Interviewer: The target is a SnoaL-like domain-containing protein from Pseudomonas, and the binder is an antibody Fv with a heavy chain (HC) and a light chain (LC). The site mixes greasy side chains with arginines, acids and exposed backbone. What chemical problem does that pose?

Designer: The binder has to fill the greasy part snugly, pair its charges correctly, and satisfy the polar backbone, all on one surface. Every structure and outcome here is computed: we are discussing predicted changes in binding, and nobody has measured them.

Interviewer: These are the starting sequences, numbered sequentially along each chain.
Target sequence: MLIADKIALQELNYLYAQYIDFHQVDEWVALFSEDAVLDERPLGFGVHEGRVAIRAYAEMLAASVLHAAHLVPNILVAGVGSDEATGSVLALVEAVTRDQCRMRYQISYEDSYVRQDGEWLFRKRVVRSTVPPEIMRAGSIC
Starting binder, the first baseline: VH: EVQLQQSGPELVKPGASVKISCKTSGYTSLNYKIYWVKQSLGKSLEWIGGNLVIFNYPTYKQFFKGKATLTVDKSSSTAYMELRSLTSEDSAVYYCARFKQWQDDQEYFWGQGTSVTVSS VL: DIVMTQSQKFMSTSVGDRVSVTCKSSQNVRDILAWYQQKPGQSPKALIYSASNRHSGVPDHFTGSGSGTDFTLTISNVQSADLAEYFCQQQYTSVWTFGGGTKLEIK

Interviewer: The first step has two mutations in CDR-H2, HC Ile54 to Trp and HC Tyr57 to Ile. Do they strengthen how the binder holds onto the target?

Designer: No, binding is predicted to get much weaker, so the baseline stays. In the baseline, HC Ile54 nestles against target Phe45, Cys101 and Met103, while HC Tyr57 covers target Met60. The variant has no reliable predicted pose, so its new contacts can't be read. Tryptophan may be too bulky for isoleucine's place, but the two mutations come together and neither can be blamed alone.

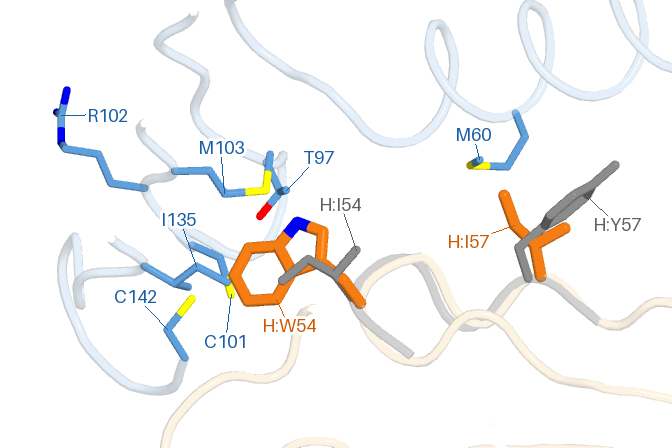
HC Ile54 to Trp and HC Tyr57 to Ile, laid onto the earlier design's pose, with old side chains gray, new ones orange and target residues including Met60, Cys101 and Met103 blue. Here and below, any dashes link polar atoms that lie close in one sampled model; the description keeps to bonds found in a majority of the models.

Interviewer: Next are HC Leu30 to Ala in CDR-H1 and HC Phe55 to Glu in CDR-H2. Do they strengthen or weaken the complex with the target?

Designer: They weaken it, by a large predicted margin, and the baseline is unchanged. HC Leu30 rests on target Cys142. HC Phe55 reaches much further, touching target Met60, Leu61, Ser64, Val65, Thr97 and Met103. A charged glutamate probably suits those mostly greasy neighbors badly, though the loss of HC Leu30 could contribute. The variant's own pose is too uncertain to settle it.

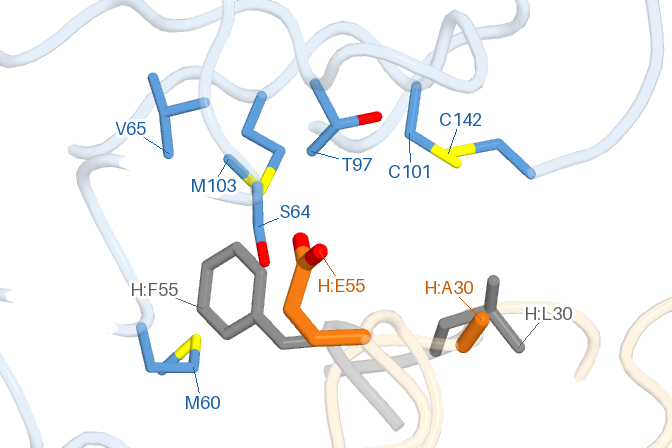
HC Phe55 to Glu and HC Leu30 to Ala, laid onto the earlier design's pose, near target Met60, Val65, Met103 and Cys142.

Interviewer: Then HC Tyr57 to Phe in CDR-H2, with HC Asp104 to Tyr in CDR-H3. Does this pair weaken the interaction between the binder and the target?

Designer: Yes, the prediction is a much weaker interaction, and the baseline remains. HC Tyr57 contacts target Met60, and phenylalanine at least keeps the aromatic ring. HC Asp104 forms a salt bridge with target Arg128, which an uncharged tyrosine cannot do. That lost charge is the likelier cause, but this step doesn't separate the two, and the model gives no trustworthy pose for the variant.

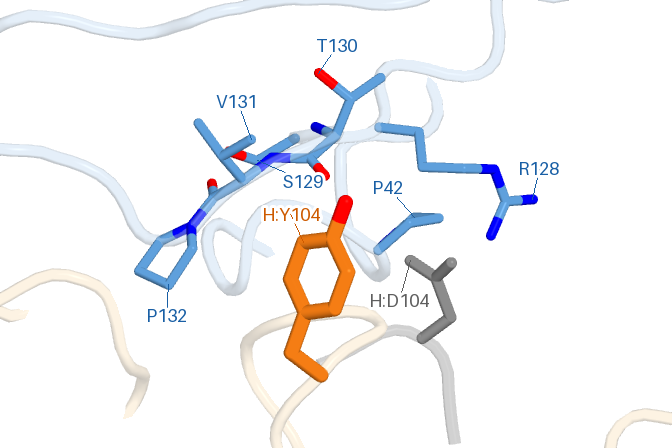
HC Asp104 to Tyr, laid onto the earlier design's pose, near target Arg128, Ser129 and Pro132.

Interviewer: HC Leu30 to Asn in CDR-H1 and HC Gln101 to Tyr in CDR-H3. Does the pair hurt the binder's binding?

Designer: Yes, it is expected to hurt binding, plainly though less drastically than the earlier pairs. The baseline holds. HC Leu30 sits against target Cys142, and polar asparagine may be a poorer match there. HC Gln101 has no lasting contact with the target in the baseline, so its contacts offer no clue to what tyrosine does. The variant can't be placed confidently, and the blame stays shared.

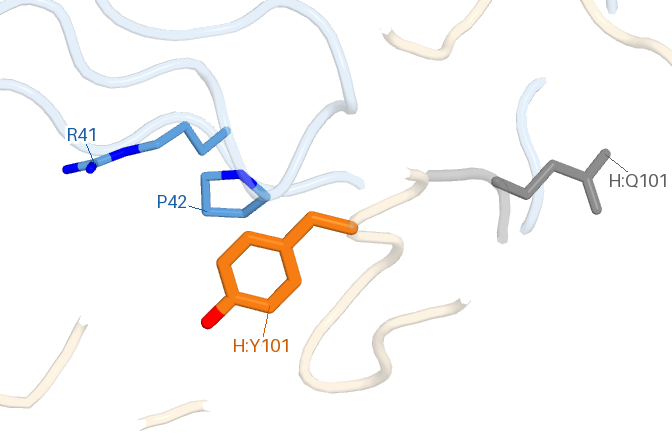
HC Gln101 to Tyr, laid onto the earlier design's pose, near target Arg41 and Pro42.

Interviewer: A single mutation now, in CDR-H2: what's the verdict on HC Phe55 to Leu?

Designer: Unfavorable, with much weaker binding predicted, so the baseline doesn't move. Here nothing else changes, so the loss belongs to this position. Phenylalanine touches six target residues, from Met60 and Leu61 across to Thr97 and Met103. Leucine is greasy too, but smaller and without a ring, so greasiness alone seems not to be enough. How leucine actually sits is unclear from the model.

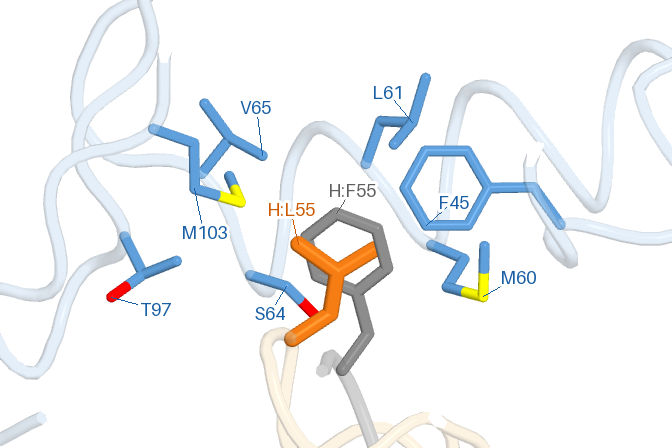
HC Phe55 to Leu, near target Phe45, Met60, Leu61, Val65 and Met103.

Interviewer: Two charge reversals: HC Lys33 to Glu in CDR-H1 and HC Lys100 to Glu in CDR-H3. Pick the right word for this variant's binding: stronger or weaker?

Designer: Stronger, by a large predicted margin, and this variant becomes the baseline. The contacts don't show why directly. HC Lys33 loses a backbone-to-backbone hydrogen bond with target Gly44, and neither glutamate makes a lasting contact. Elsewhere, HC Ile54 gains target Ile135, HC Tyr57 gains target Ala63, and the HC Gln101 side chain hydrogen-bonds to the backbone of target Arg41. HC Asn31 gives up target Phe45 and Tyr105. Less positive charge facing target arginines may help from a distance, but the mutations' shares are unknown.

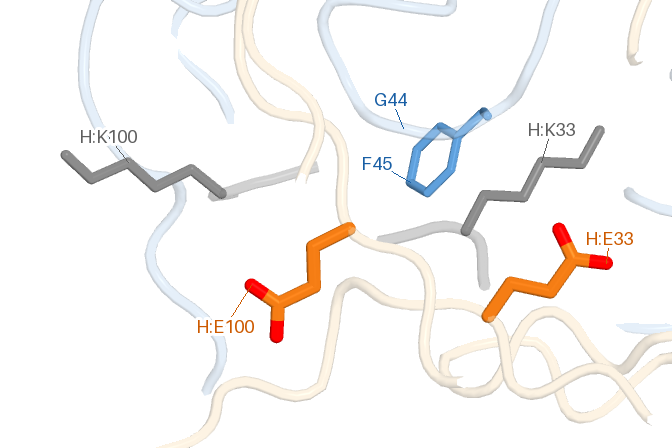
HC Lys33 to Glu and HC Lys100 to Glu, near target Gly44 and Phe45.

Interviewer: On that baseline, do HC Ile54 to Trp in CDR-H2 and LC Tyr92 to Asn in CDR-L3 strengthen the binder's hold?

Designer: No, binding is predicted to be far weaker, and the baseline stands. HC Ile54 now lies against target Phe45, Met103 and Ile135. LC Tyr92 both hydrogen-bonds to target Glu49 and rests against it. Asparagine is polar but lacks the ring, while tryptophan is again much larger than isoleucine. Either could do the damage, and no dependable pose shows which.

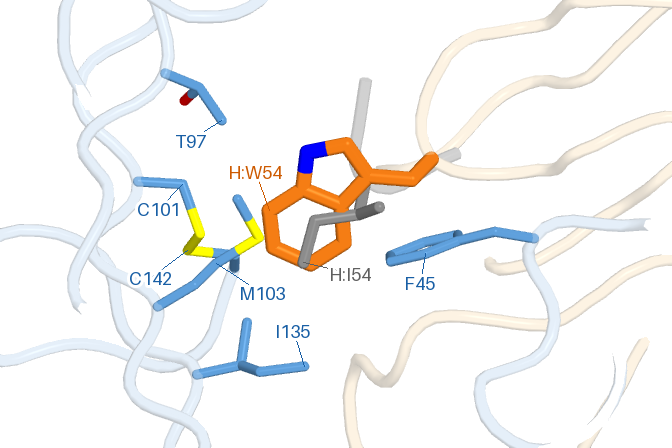
HC Ile54 to Trp, near target Phe45, Met103 and Ile135.

Interviewer: HC Asn31 to Lys in CDR-H1 and HC Ile54 to Thr in CDR-H2. Do they strengthen or weaken the complex?

Designer: The computed complex is much weaker, so the baseline is kept. The HC Asn31 side chain hydrogen-bonds to the backbone of target Leu43, and HC Ile54 fills space beside target Phe45, Met103 and Ile135. Threonine is more polar than isoleucine, which may cost greasy contact. This step alone can't say whether lysine also hurts, and the variant's contacts are unresolved.

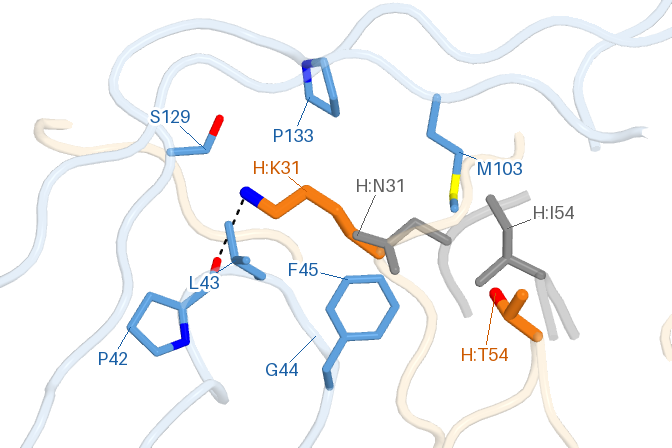
HC Asn31 to Lys and HC Ile54 to Thr, near target Leu43, Phe45, Met103 and Pro133.

Interviewer: The same two positions, with aromatics: HC Asn31 to Tyr and HC Ile54 to Phe. Does that weaken the interaction?

Designer: Yes, the predicted interaction is far weaker, and the baseline survives. The contacts at stake are the same: a hydrogen bond to the target Leu43 backbone from HC Asn31, and the greasy trio around HC Ile54. Both replacements are larger, so crowding is plausible, but the model doesn't fix a pose that would show it.

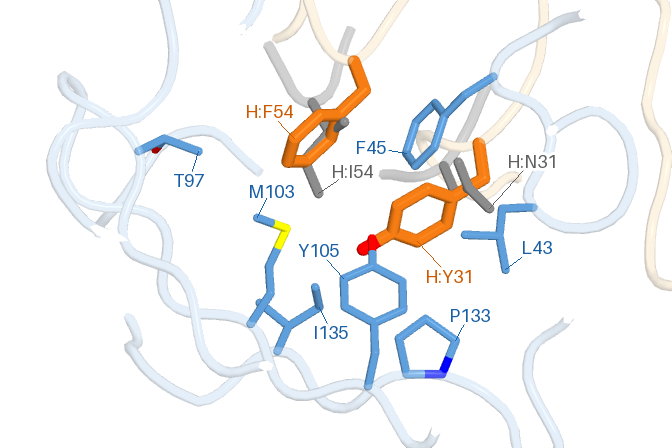
HC Ile54 to Phe and HC Asn31 to Tyr, near target Leu43, Phe45, Met103 and Ile135.

Interviewer: HC Tyr108 to Thr, in CDR-H3. Does it hurt binding?

Designer: No, it is predicted to help, and the variant becomes the baseline. Neither tyrosine nor threonine touches the target in any lasting way, so any effect must be indirect. Around it, HC Asn31 regains target Phe45 and HC Lys74 reaches target Cys142, while HC Ile54 loses target Ile135. Those small shifts don't really explain the gain.

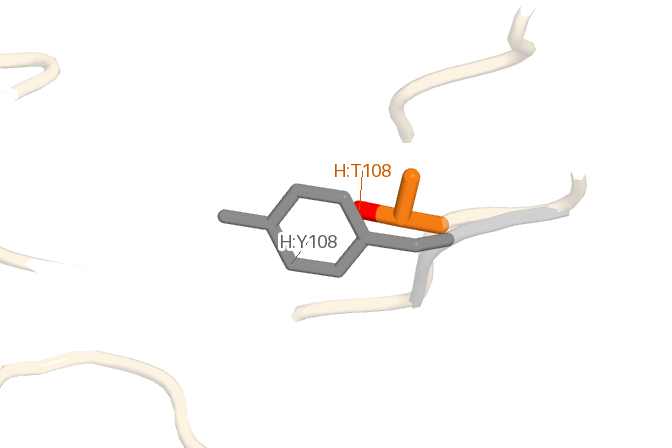
HC Tyr108 to Thr, with no target residue close enough to be drawn.

Interviewer: What's the verdict on HC Asp104 to Gln, also in CDR-H3?

Designer: Unfavorable: much weaker binding is predicted, and the baseline stays. Aspartate's salt bridge with target Arg128 disappears, and glutamine finds no lasting partner. HC Asn31 also loses target Phe45. Glutamine is polar but neutral, so the negative charge itself appears to matter. With only one mutation, the loss can be assigned to this position.

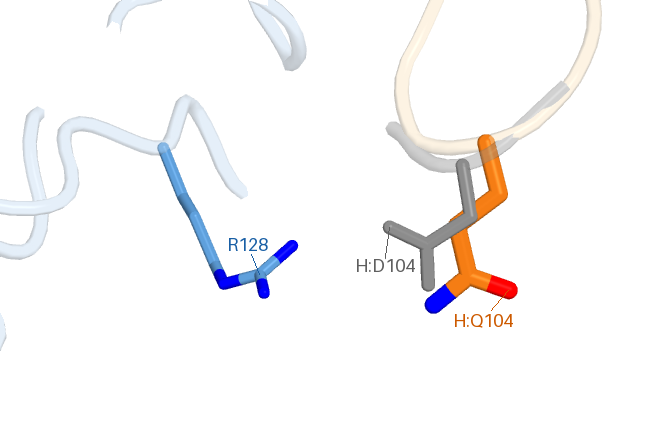
HC Asp104 to Gln, near target Arg128.

Interviewer: HC Asn31 to Lys in CDR-H1, this time alone. Stronger or weaker?

Designer: Neither; predicted binding is about equal, and the baseline is not replaced. Asparagine's contact with target Phe45 gives way to lysine lying along target Pro133 and Ile135. HC Leu30 gains target Cys142 and HC Gln101 gains a backbone-to-backbone hydrogen bond with target Gly44, while HC Lys74 loses Cys142. The trade looks even. It also shifts suspicion for the earlier lysine-threonine pair toward threonine, although that pair was tried on a different baseline.

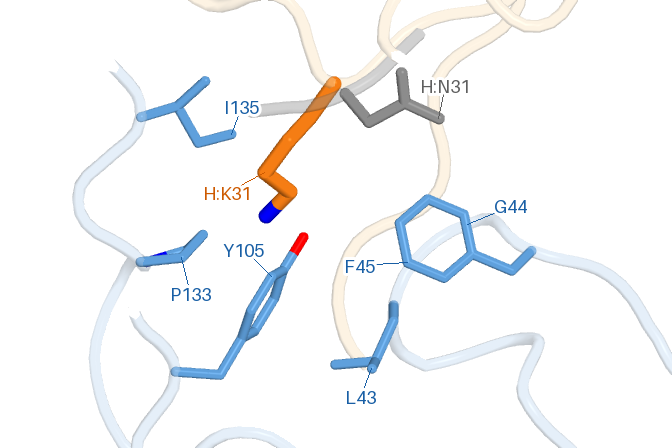
HC Asn31 to Lys, near target Phe45, Pro133 and Ile135.

Interviewer: HC Gln103 to Ile, in CDR-H3. Does it strengthen the hold on the target?

Designer: No, binding is predicted to get much weaker, and the baseline remains. The HC Gln103 side chain hydrogen-bonds to the backbone of target Ser129, while its own backbone bonds with that of target Pro42. Isoleucine's side chain can't hydrogen-bond, so the link to Ser129 should be lost. Whether the backbone link survives is unknown, as the variant's pose is unreliable.

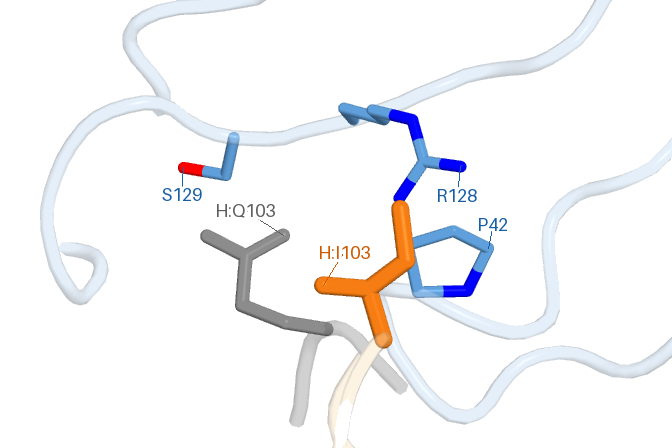
HC Gln103 to Ile, laid onto the earlier design's pose, near target Pro42, Arg128 and Ser129.

Interviewer: Four mutations together: HC Ser29 to Ala and HC Asn31 to Ile in CDR-H1, with HC Leu52 to Val and HC Phe55 to Trp in CDR-H2. Do they strengthen or weaken the complex?

Designer: They strengthen it, according to the prediction, and the set becomes the baseline. Tryptophan keeps phenylalanine's contacts with target Phe45, Met60, Leu61, Ser64 and Val65, adds Thr97 and Met103, and its backbone hydrogen-bonds to Ser64. HC Ile31 keeps Phe45 and adds Ile135, which HC Leu30 now meets too. Valine settles on Phe45, where leucine had only glancing contact with Gly44 and Met60. Alanine drops serine's faint contacts with Pro132, Pro133 and Ile135. More greasy contact is a reasonable explanation, but no single mutation earns the credit.

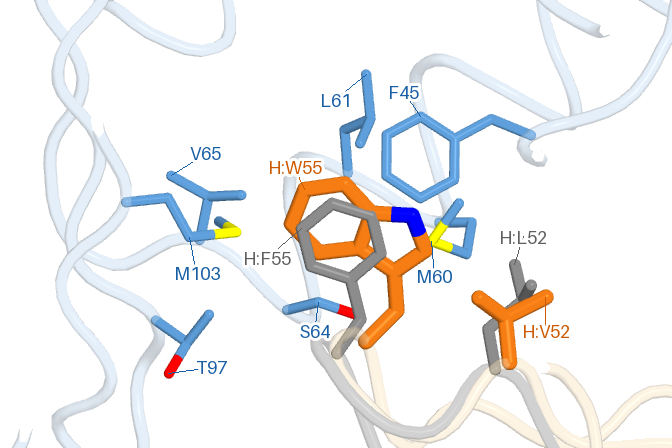
HC Phe55 to Trp and HC Leu52 to Val, near target Phe45, Met60, Val65, Thr97 and Met103.

Interviewer: HC Ile31 to Leu, HC Asn56 to Asp and HC Tyr57 to Glu, plus LC Tyr92 to Lys. Does this set weaken the interaction?

Designer: Yes, the interaction is predicted to be far weaker, and the baseline is retained. HC Ile31 touches target Phe45 and Ile135, HC Tyr57 covers Met60 and Ala63, and LC Tyr92 bonds to and rests against Glu49. HC Asn56 has no lasting contact. A charged glutamate beside Met60 and Ala63 is one likely problem, but four mutations are entangled and the pose is uncertain.

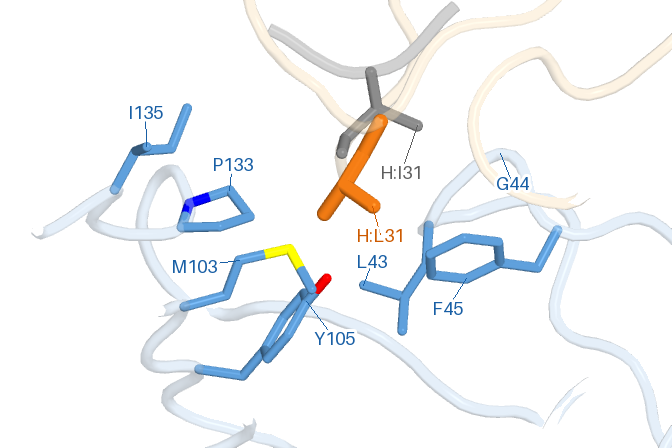
HC Ile31 to Leu, near target Phe45, Pro133 and Ile135.

Interviewer: Which design stands as the best overall?

Designer: The one carrying the four-mutation set, built on the two charge reversals and HC Tyr108 to Thr. It is predicted to bind far better than the start, though whether it really binds is unknown.
Best design: VH: EVQLQQSGPELVKPGASVKISCKTSGYTALIYEIYWVKQSLGKSLEWIGGNVVIWNYPTYKQFFKGKATLTVDKSSSTAYMELRSLTSEDSAVYYCARFEQWQDDQETFWGQGTSVTVSS VL: DIVMTQSQKFMSTSVGDRVSVTCKSSQNVRDILAWYQQKPGQSPKALIYSASNRHSGVPDHFTGSGSGTDFTLTISNVQSADLAEYFCQQQYTSVWTFGGGTKLEIK

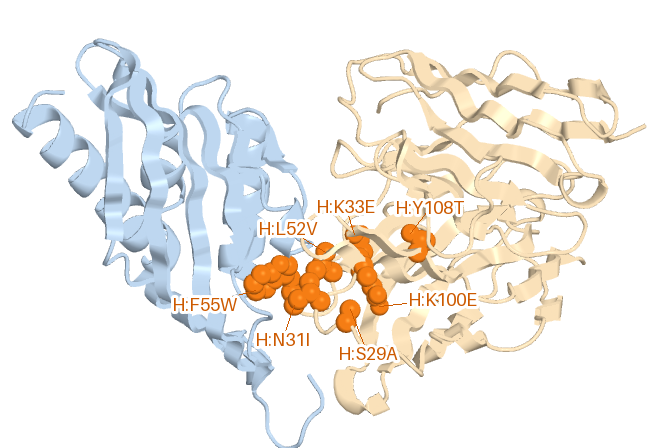
The whole complex, target pale blue and binder pale orange, with side chains that differ from the start as orange spheres.

Interviewer: So what does this target want from a binder?

Designer: The predictions favor a large aromatic at HC 55, over target Met60, Leu61 and Val65. Leucine fails there alone, glutamate fails in a pair, and tryptophan appears in a winning set. At HC 54 they favor keeping isoleucine: tryptophan, threonine and phenylalanine all lose, though always with a partner mutation.

HC 104 wants a negative charge facing target Arg128, and HC 103 wants a side chain that can hydrogen-bond to the Ser129 backbone. HC 31 is more forgiving, with asparagine and lysine about equal and isoleucine part of a winning set. Keeping HC Leu30, HC Tyr57 and LC Tyr92 looks prudent, but their replacements were never tested alone. Glutamates at HC 33 and 100 are favored as a pair, for reasons the contacts leave open. What to avoid, then, is charge in the greasy area, lost charge opposite Arg128, and extra bulk at HC 54, the last with some doubt.